The starting design was a 92-residue helical minibinder modelled against a DUF411 domain-containing protein from Microbulbifer.

Target sequence: MVVYKHPLCFCCKKWIRYLEEKGLDVQPISRMDMRGVKGHWHLPPGMTSCHTAVWRQQYVFEGHVPARYIRRFLLDPPPGALGLAVPGMPVGSPGMYDGKTFEPYTIYLLLRDGDYRYYTRVEAPE

Starting binder sequence: DEALFEFYSSEKMYFAQLKSIAEFAKGNPADREEAREAAALYLARAKYMTPSLRRFFDAIERGDDAEELLKDPEFRKAAKKEYRALMKKLRQ

Predicted structure:
Amino acid sequence: MVVYKHPLCFCCKKWIRYLEEKGLDVQPISRMDMRGVKGHWHLPPGMTSCHTAVWRQQYVFEGHVPARYIRRFLLDPPPGALGLAVPGMPVGSPGMYDGKTFEPYTIYLLLRDGDYRYYTRVEAPE
Amino acid sequence: DEALFEFYSSEKMYFAQLKSIAEFAKGNPADREEAREAAALYLARAKYMTPSLRRFFDAIERGDDAEELLKDPEFRKAAKKEYRALMKKLRQ
Repeated sequence: MVVYKHPLCFCCKKWIRYLEEKGLDVQPISRMDMRGVKGHWHLPPGMTSCHTAVWRQQYVFEGHVPARYIRRFLLDPPPGALGLAVPGMPVGSPGMYDGKTFEPYTIYLLLRDGDYRYYTRVEAPE
Repeated sequence: DEALFEFYSSEKMYFAQLKSIAEFAKGNPADREEAREAAALYLARAKYMTPSLRRFFDAIERGDDAEELLKDPEFRKAAKKEYRALMKKLRQ
């Protein structure tokens, strides 16, 4: 899985290490301008984060998505799905958790038609 | 080159990112080298720079304790003012 990130995004690096610890193969690619990557995949406004992960040029995992939901999605992708998104950088998401503070956050299903919808909600740190 | 500011659209997230950089720069030797290289790249190629960001990234590049800058109330005050001014300029 290829992960596009800004060179100074070290929360992205923490997320990459988290995925590697979970047994996912990750290739980071640094970009000073992330707009081109996000525009290529037609990511909806409001569904963007600090990094964009691309699985086999087929699916997008935007932001700090937990490994268990990446795996769940890949086992049975919903019809018309582009991927999953965690917008922003929610406190306590993988790569953002400091061991103290957690804020519940939503994972969204991205659709290839440019729409998105609710996928699941994360209520506790992993 | 707007990723550092555009995708971190609040002062809270801006300072959290600087803290993450400073912590990473104090890590193992590979992480320290990566932080220095990224700081050098940003200093050389960033479209937007502020005096506080330059001071912060210069400290990272030199191997100084940039986290001490983030704890300094005067540094934080100047950095907040500069961030607000820059975000006002960058609005579209």

All structures and effects on binding described here came from computer prediction, and none from experiment.

The binder's first two helices lay over the target's Pro7, Leu8 and Phe10, with binder Asp31 and Glu34 forming salt bridges to target Arg17 and Lys13. The binder's N-terminal loop ran past target Arg35, Lys38 and Cys50. Each trial made mutations in the template, the best binder design up to that point.

## Trial 1: Ser20Leu, Phe24Asp, Leu41Phe

In the binder's first helix, Ser20 grazed target Phe10 and Cys11, and Phe24 packed against target Phe10 and Lys13. Leu41, in the second helix, met target Pro7 and Met32. The variant was predicted to bind worse and could not be placed reliably. Putting a charge where a ring had covered target Phe10 may have hurt, though the other mutations could share the blame.

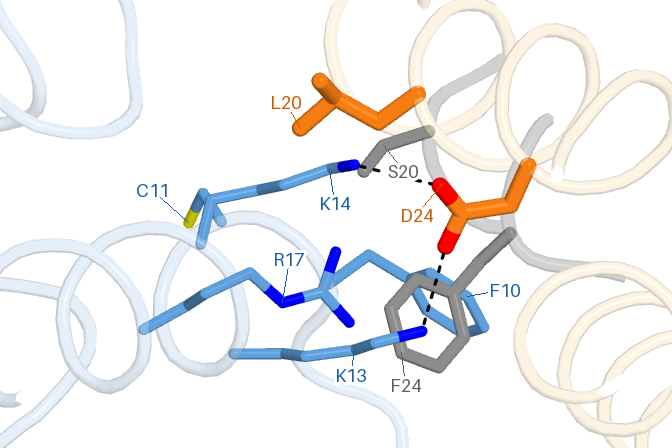
Phe24Asp and Ser20Leu near target Phe10, Cys11 and Lys13, with old side chains in gray, new ones in orange and target residues in blue. These views use one predicted model apiece and draw its polar contacts as dashes; some don't hold up in repeat predictions, and the text doesn't count them.

## Trial 2: Phe7Leu, Arg54Lys

Binder Phe7, in the N-terminal loop, rested on target Lys38, while Arg54, in the third helix, had no lasting target contact. Predicted binding was essentially unchanged, and the template stayed. Leu7 lay against target His6 and Met34 instead, apparently trading one packing site for a comparable one.

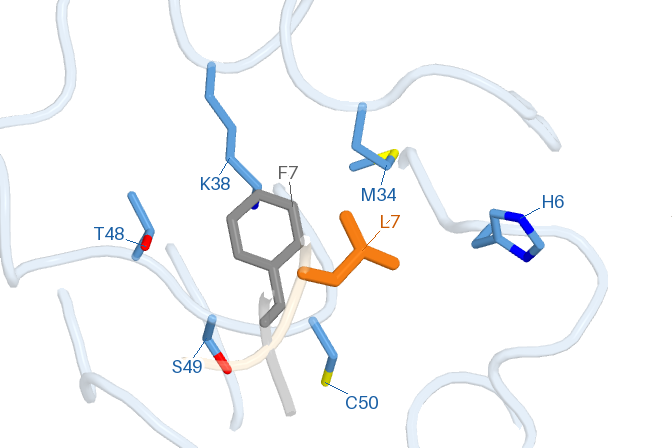
Phe7Leu among target His6, Met34, Lys38 and Cys50.

## Trial 3: Ser9His

Ser9, in the same binder loop, made no consistent contact with the target. The variant was an equally good predicted binder and was not adopted. The histidine found no partner either, which probably explains the lack of effect.

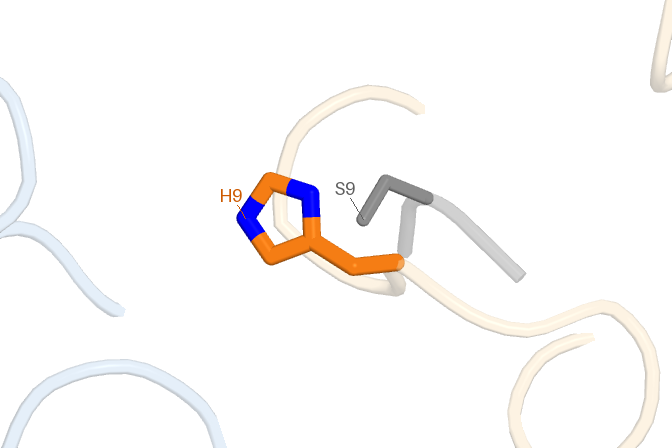
Ser9His, with no target residue near enough to draw.

## Trial 4: Phe24His, Tyr42Glu

Two aromatic binder residues changed: Phe24, which covered target Phe10 and Lys13, and Tyr42, which lay on target Leu8 from the second helix. The pair was expected to reduce affinity sharply, and no trustworthy pose emerged. Both replacements were more polar, plausibly a poor match for this hydrophobic patch.

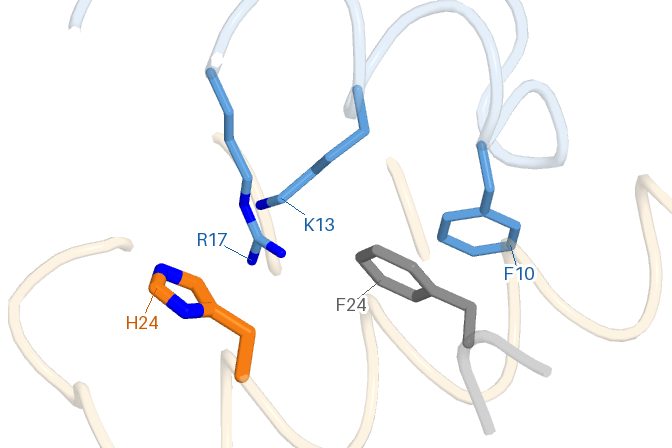
Phe24His beside target Phe10, Lys13 and Arg17, with the variant superimposed on the earlier design's pose.

## Trial 5: Asp64Glu

Asp64 sat in a binder loop without steady target contact. The mutation was expected to leave affinity about the same, so the template was retained. Glu64 kept the charge and likewise stayed off the interface.

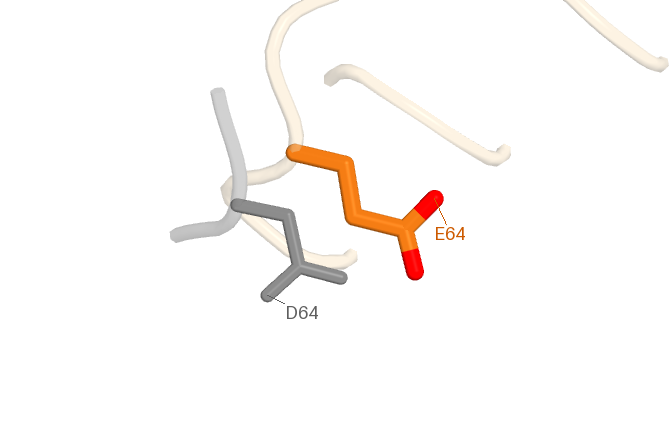
Asp64Glu, with no target residue within drawing range.

## Trial 6: Phe7Arg, Gln17Glu, Phe24Leu

Binder Phe7 contacted target Lys38, and Phe24 contacted target Phe10 and Lys13. Gln17, in the first helix, brushed target Leu8, Cys9 and Cys11. This combination was predicted to bind far worse, with no dependable placement. Possible causes included arginine approaching the target's lysine, glutamate facing nonpolar residues, and the loss of the ring at position 24.

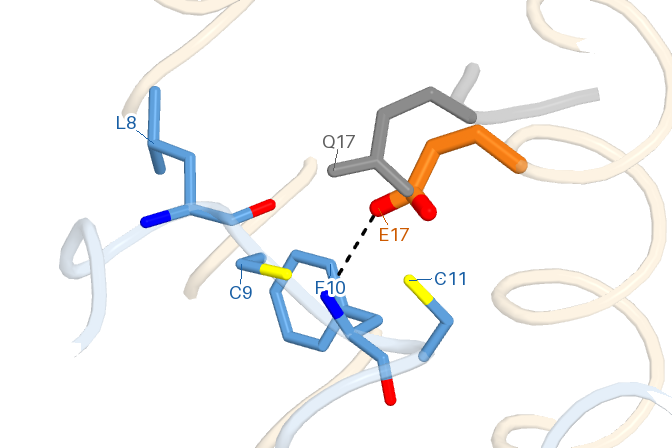
Gln17Glu next to target Leu8, Cys9, Phe10 and Cys11.

## Trial 7: Phe7Leu, Gln17Met, Ile21Met

Binder Phe7 leaned on target Lys38, Gln17 lightly touched target Leu8, Cys9 and Cys11, and Ile21, a helical turn further on, packed against target Phe10. The variant was a far better predicted binder and became the template.

Leu7 nestled against target His6, Met34 and Cys50. Met21 reached both target Leu8 and Phe10, while Met17 only skimmed target Leu8 and Met89. Binder Leu4, Ser20 and Phe24 also gained packing, though Ala38 lost touch with target Leu8. Since Phe7Leu had made little difference in trial 2, the flexible, nonpolar methionines probably mattered, alone or together with it.

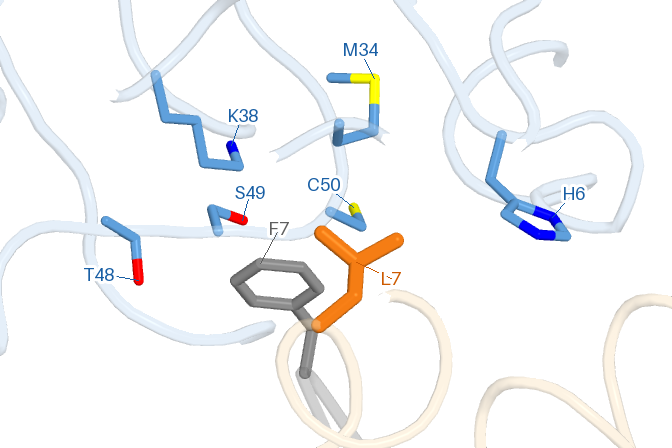
Phe7Leu with target His6, Met34, Lys38 and Cys50.

## Trial 8: Met87Arg

Met87, in the binder's fifth helix, had no regular contact with the target. The mutation was predicted to stabilize the complex and was carried forward. Arg87 also stayed clear of the target, so the contacts did not explain the gain.

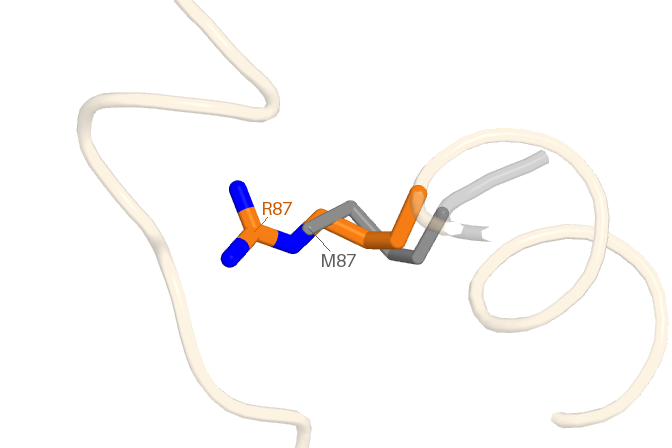
Met87Arg, with no target residue close enough to show.

## Trial 9: Ser9His, Leu53Gln

Neither the binder's loop residue Ser9 nor its third-helix Leu53 touched the target consistently. Together the mutations were expected to enhance affinity, and both entered the template. His9 now hydrogen-bonded to target Thr48, including its backbone, while Gln53 remained off the interface. Binder Met13 gained packing on target Ser49, and Ser20 a hydrogen bond to the backbone of target Cys11. Ser9His had done nothing in trial 3, so its new bonds may have depended on the intervening mutations or on Leu53Gln.

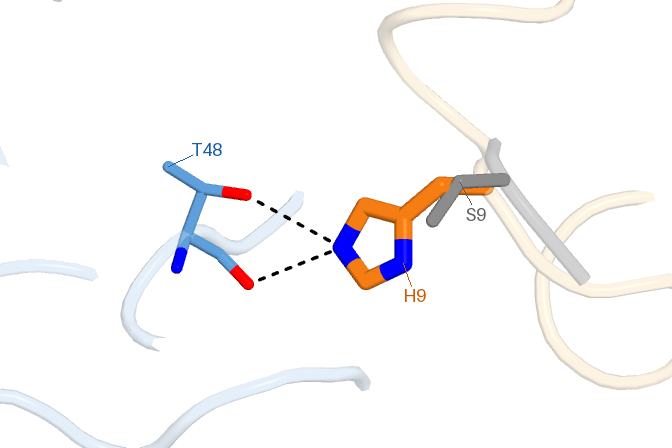
Ser9His beside target Thr48.

## Trial 10: Glu6Arg, Leu41Ile, Tyr42Phe

Binder Glu6, in the N-terminal loop, formed a salt bridge with target Arg35. Leu41 packed against target Pro7, and Tyr42 against target His6, Leu8 and Met32. The variant was expected to be a much weaker binder. Arg6 set a positive charge beside target Arg35, Ile41 lost its contact, and Phe42 kept only target Leu8. Charge repulsion and thinner packing probably both contributed.

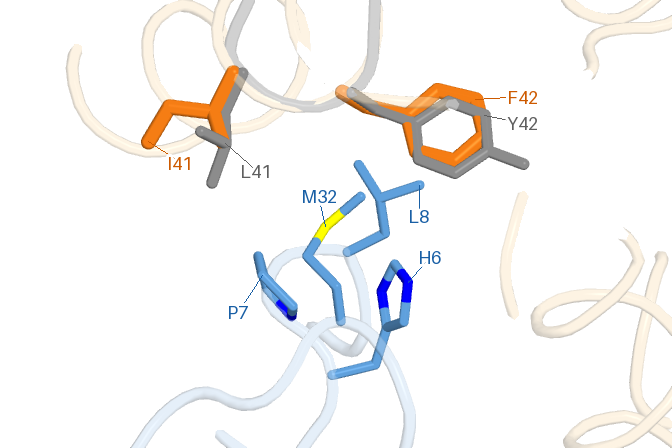
Tyr42Phe and Leu41Ile near target His6, Pro7, Leu8 and Met32.

## Trial 11: Met13Ala, Met17Tyr

In the binder's first helix, Met13 lay against target Ser49, Gly88 and Met89, and Met17 against target Leu8. These mutations were predicted to destabilize the complex severely, leaving its arrangement uncertain. Alanine may have left a gap, and the rigid tyrosine ring may have crowded its neighbours.

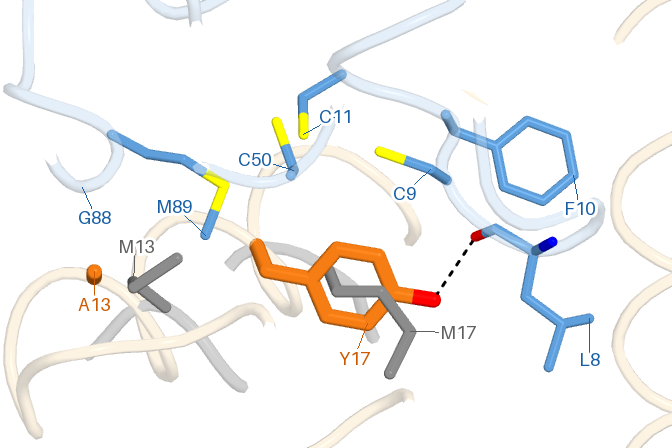
Met17Tyr and Met13Ala near target Leu8, Cys9, Gly88 and Met89.

## Trial 12: Lys12Arg, Met13Leu

Binder Lys12, in the first helix, paired with target Glu103, while Met13 fitted against target Ser49, Gly88 and Met89. The result was a much poorer predicted binder. Arg12 lost the salt bridge and only grazed target Met89 and Val91, and Leu13 retained just target Met89. Binder Tyr8 also parted from target Cys50, and His9 from target Thr48. Both swaps preserved the general chemistry, suggesting that side-chain shape mattered here.

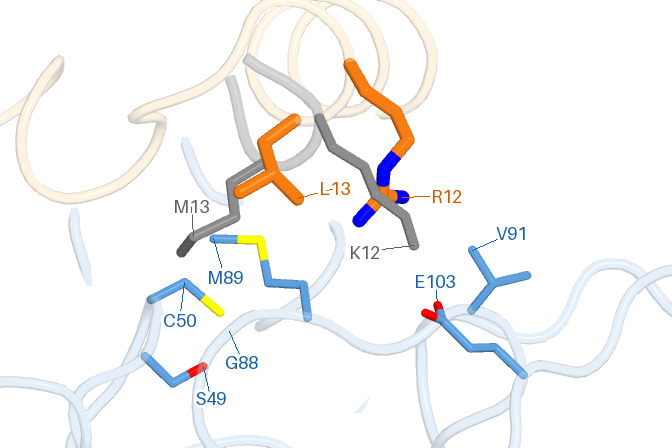
Met13Leu and Lys12Arg with target Ser49, Gly88, Met89, Val91 and Glu103.

## Trial 13: Glu34Thr, Tyr42Thr

In the binder's second helix, Glu34 packed against target Phe10 and Lys13 and formed a salt bridge with the latter. Tyr42 spanned target His6, Leu8 and Met32. The variant was predicted to bind much worse. Both threonines made only glancing contact, the salt bridge vanished, and binder Leu7, His9 and Ser20 lost interactions too. Threonine was probably too short to stand in for these residues.

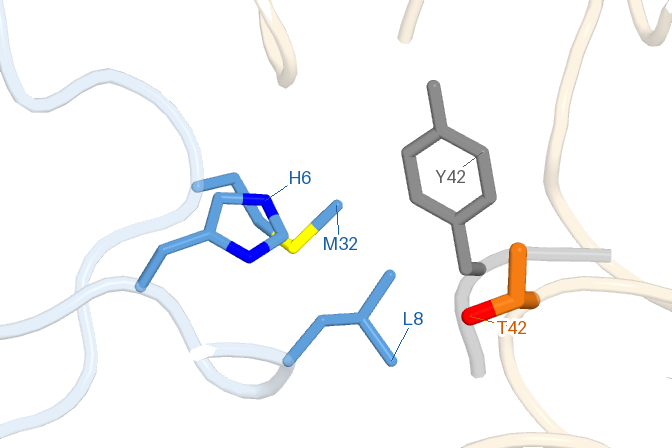
Tyr42Thr facing target His6, Leu8 and Met32.

## Trial 14: Met13Phe, Glu34Leu

Binder Met13 occupied the site formed by target Ser49, Gly88 and Met89, and Glu34 sat against target Phe10 and Lys13. The mutations were expected to reduce affinity greatly, and the model settled on no reliable pose. Leucine could not form the salt bridge to target Lys13, and phenylalanine may have been too stiff and broad for the methionine's site.

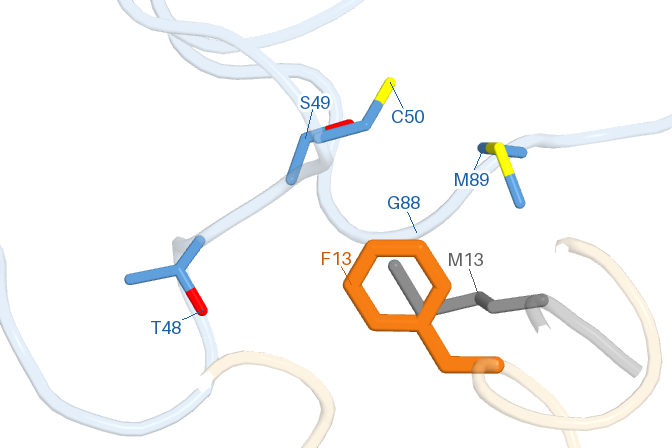
Met13Phe near target Ser49, Cys50, Gly88 and Met89.

## Trial 15: Phe24Trp

Binder Phe24 by now lay across target Phe10, Lys13, Lys14 and Arg17. The variant was predicted to bind about as well as the template, which was kept. Trp24 covered the same residues, although binder Ser20 lost its hydrogen bond and Ala35 its packing on target Phe10. Either large ring seemed able to cover the target's phenylalanine and the nonpolar stems of its basic side chains.

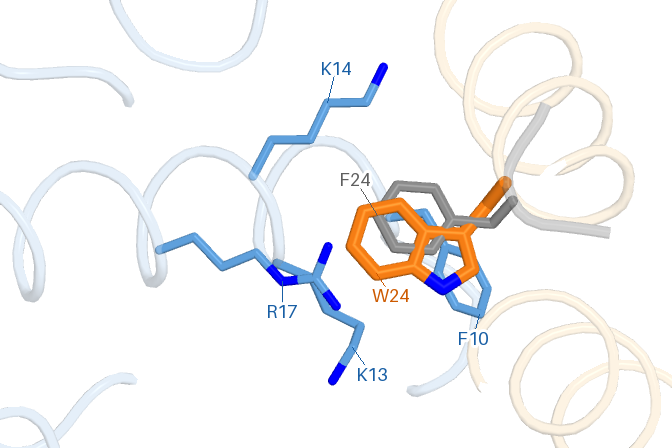
Phe24Trp against target Phe10, Lys13, Lys14 and Arg17.

## Trial 16: Leu4Pro, Ser20Gly, Phe57Leu

Binder Leu4, in the N-terminal loop, contacted target His6 and Leu8. Ser20 packed against target Phe10 and Cys11 and hydrogen-bonded to the latter's backbone, while third-helix Phe57 touched target Leu8. A far weaker binder was expected from this combination. Leu57 kept its contact, but Pro4 lost its packing and Gly20 only brushed target Phe10. Binder Leu7 and His9 also lost interactions, suggesting a displaced loop.

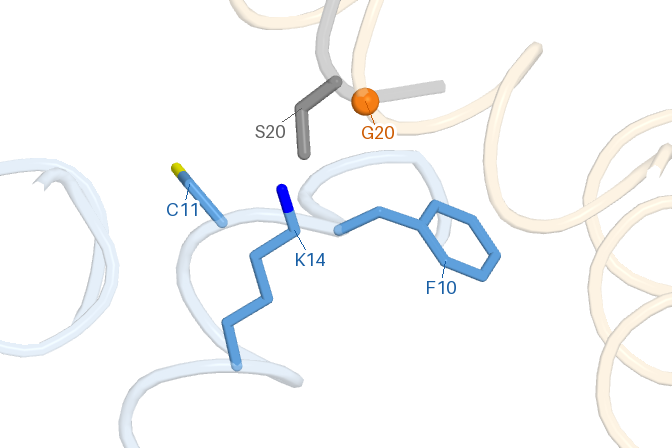
Ser20Gly beside target Phe10, Cys11 and Lys14.

## Trial 17: Phe5Ser, Arg45Lys

Binder Phe5, in the N-terminal loop, had no stable target contact, and Arg45, in the second helix, just reached target Met32. The variant was predicted to bind better and became the template. Neither new side chain added a contact. Elsewhere, binder Glu2 gained a backbone hydrogen bond to target Asp33, and Ser20 lost its packing on target Phe10. The loop may have settled more favorably, but the contacts offered no clear explanation.

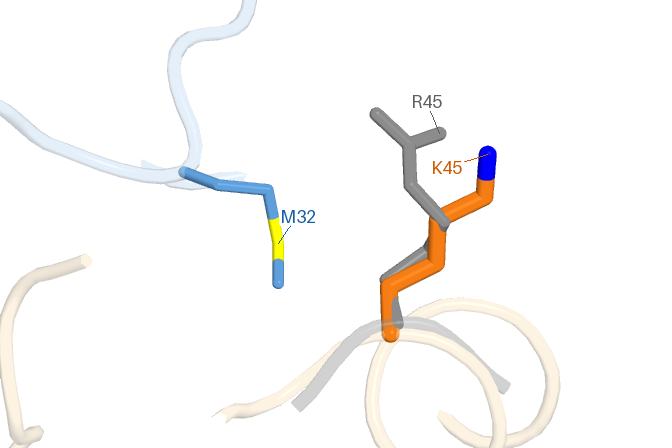
Arg45Lys near target Met32.

## Trial 18: Ala46Pro

Ala46, in the loop after the binder's second helix, lightly touched target Met32. The mutation was predicted to destabilize the complex. Pro46 lost that contact, and the hydrogen bonds from binder Glu2 to target Asp33 and from Ser20 to target Cys11 disappeared, although Ser20 regained target Phe10. Proline's restricted backbone may have shifted how the binder sat.

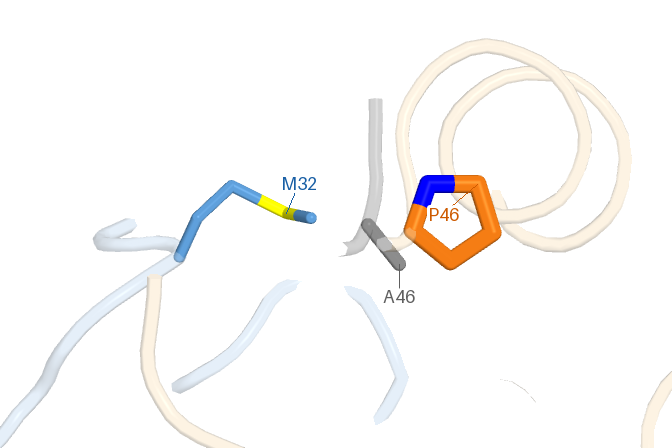
Ala46Pro near target Met32.

## Trial 19: Ala38Pro, Ala39Trp

Within the binder's second helix, Ala38 packed against target Phe10 and Ala39 grazed target Leu8. The variant was a far poorer predicted binder, and its position on the target was unresolved. Proline could have broken the helix, and tryptophan may not have fitted so tight a space.

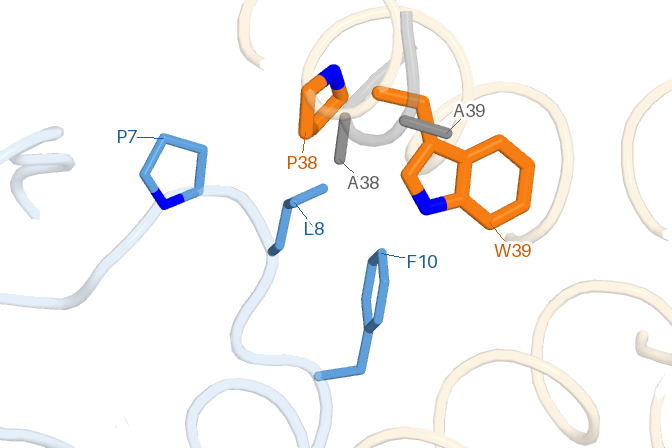
Ala38Pro and Ala39Trp next to target Pro7, Leu8 and Phe10.

## The final design

The best design was the template from trial 17, carrying Phe5Ser, Phe7Leu, Ser9His, Gln17Met, Ile21Met, Arg45Lys, Leu53Gln and Met87Arg. It was predicted to bind far better than the starting design, with a confidently modelled interface.

Final binder sequence: DEALSELYHSEKMYFAMLKSMAEFAKGNPADREEAREAAALYLAKAKYMTPSQRRFFDAIERGDDAEELLKDPEFRKAAKKEYRALRKKLRQ

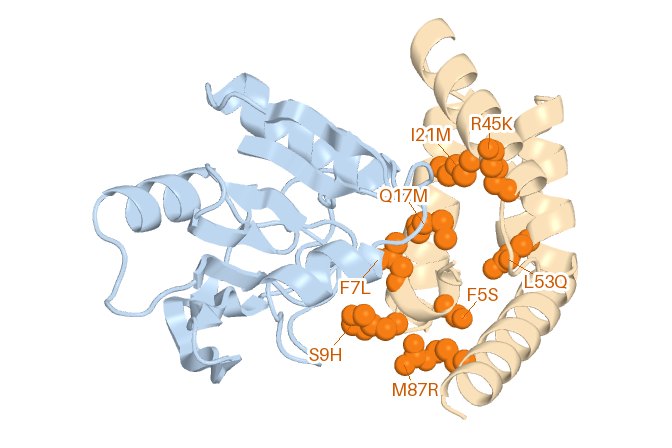
The final complex, with the target in pale blue, the binder in pale orange and side chains that differ from the start as orange spheres.

## What this target wants

The predictions favored close nonpolar packing around target Leu8 and Phe10. The binder supplied it with flexible methionines at positions 17 and 21, a large ring at 24 (phenylalanine or tryptophan), small alanines at 35 and 38, and Leu4, Leu41, Tyr42 and Phe57. Alongside, binder Leu7 and Tyr8 met target Cys50, and the unbranched Met13 fitted against target Ser49, Gly88 and Met89.

Around this core, the predictions favored matched polar partners. Acidic binder residues 6, 23, 31 and 34 faced target Arg35, Lys14, Arg17 and Lys13, respectively, and binder Lys12 faced target Glu103. Binder His9 and Ser20 hydrogen-bonded to target Thr48 and Cys11.

The predictions disfavored variants that put charged or small residues in place of the binder's core aromatics, replaced Met13, Glu34 or Tyr42, set a positive charge against target Arg35, or introduced proline at binder positions 4, 38 or 46. Apart from Ala46Pro, these mutations came in combinations, so their individual costs remained uncertain.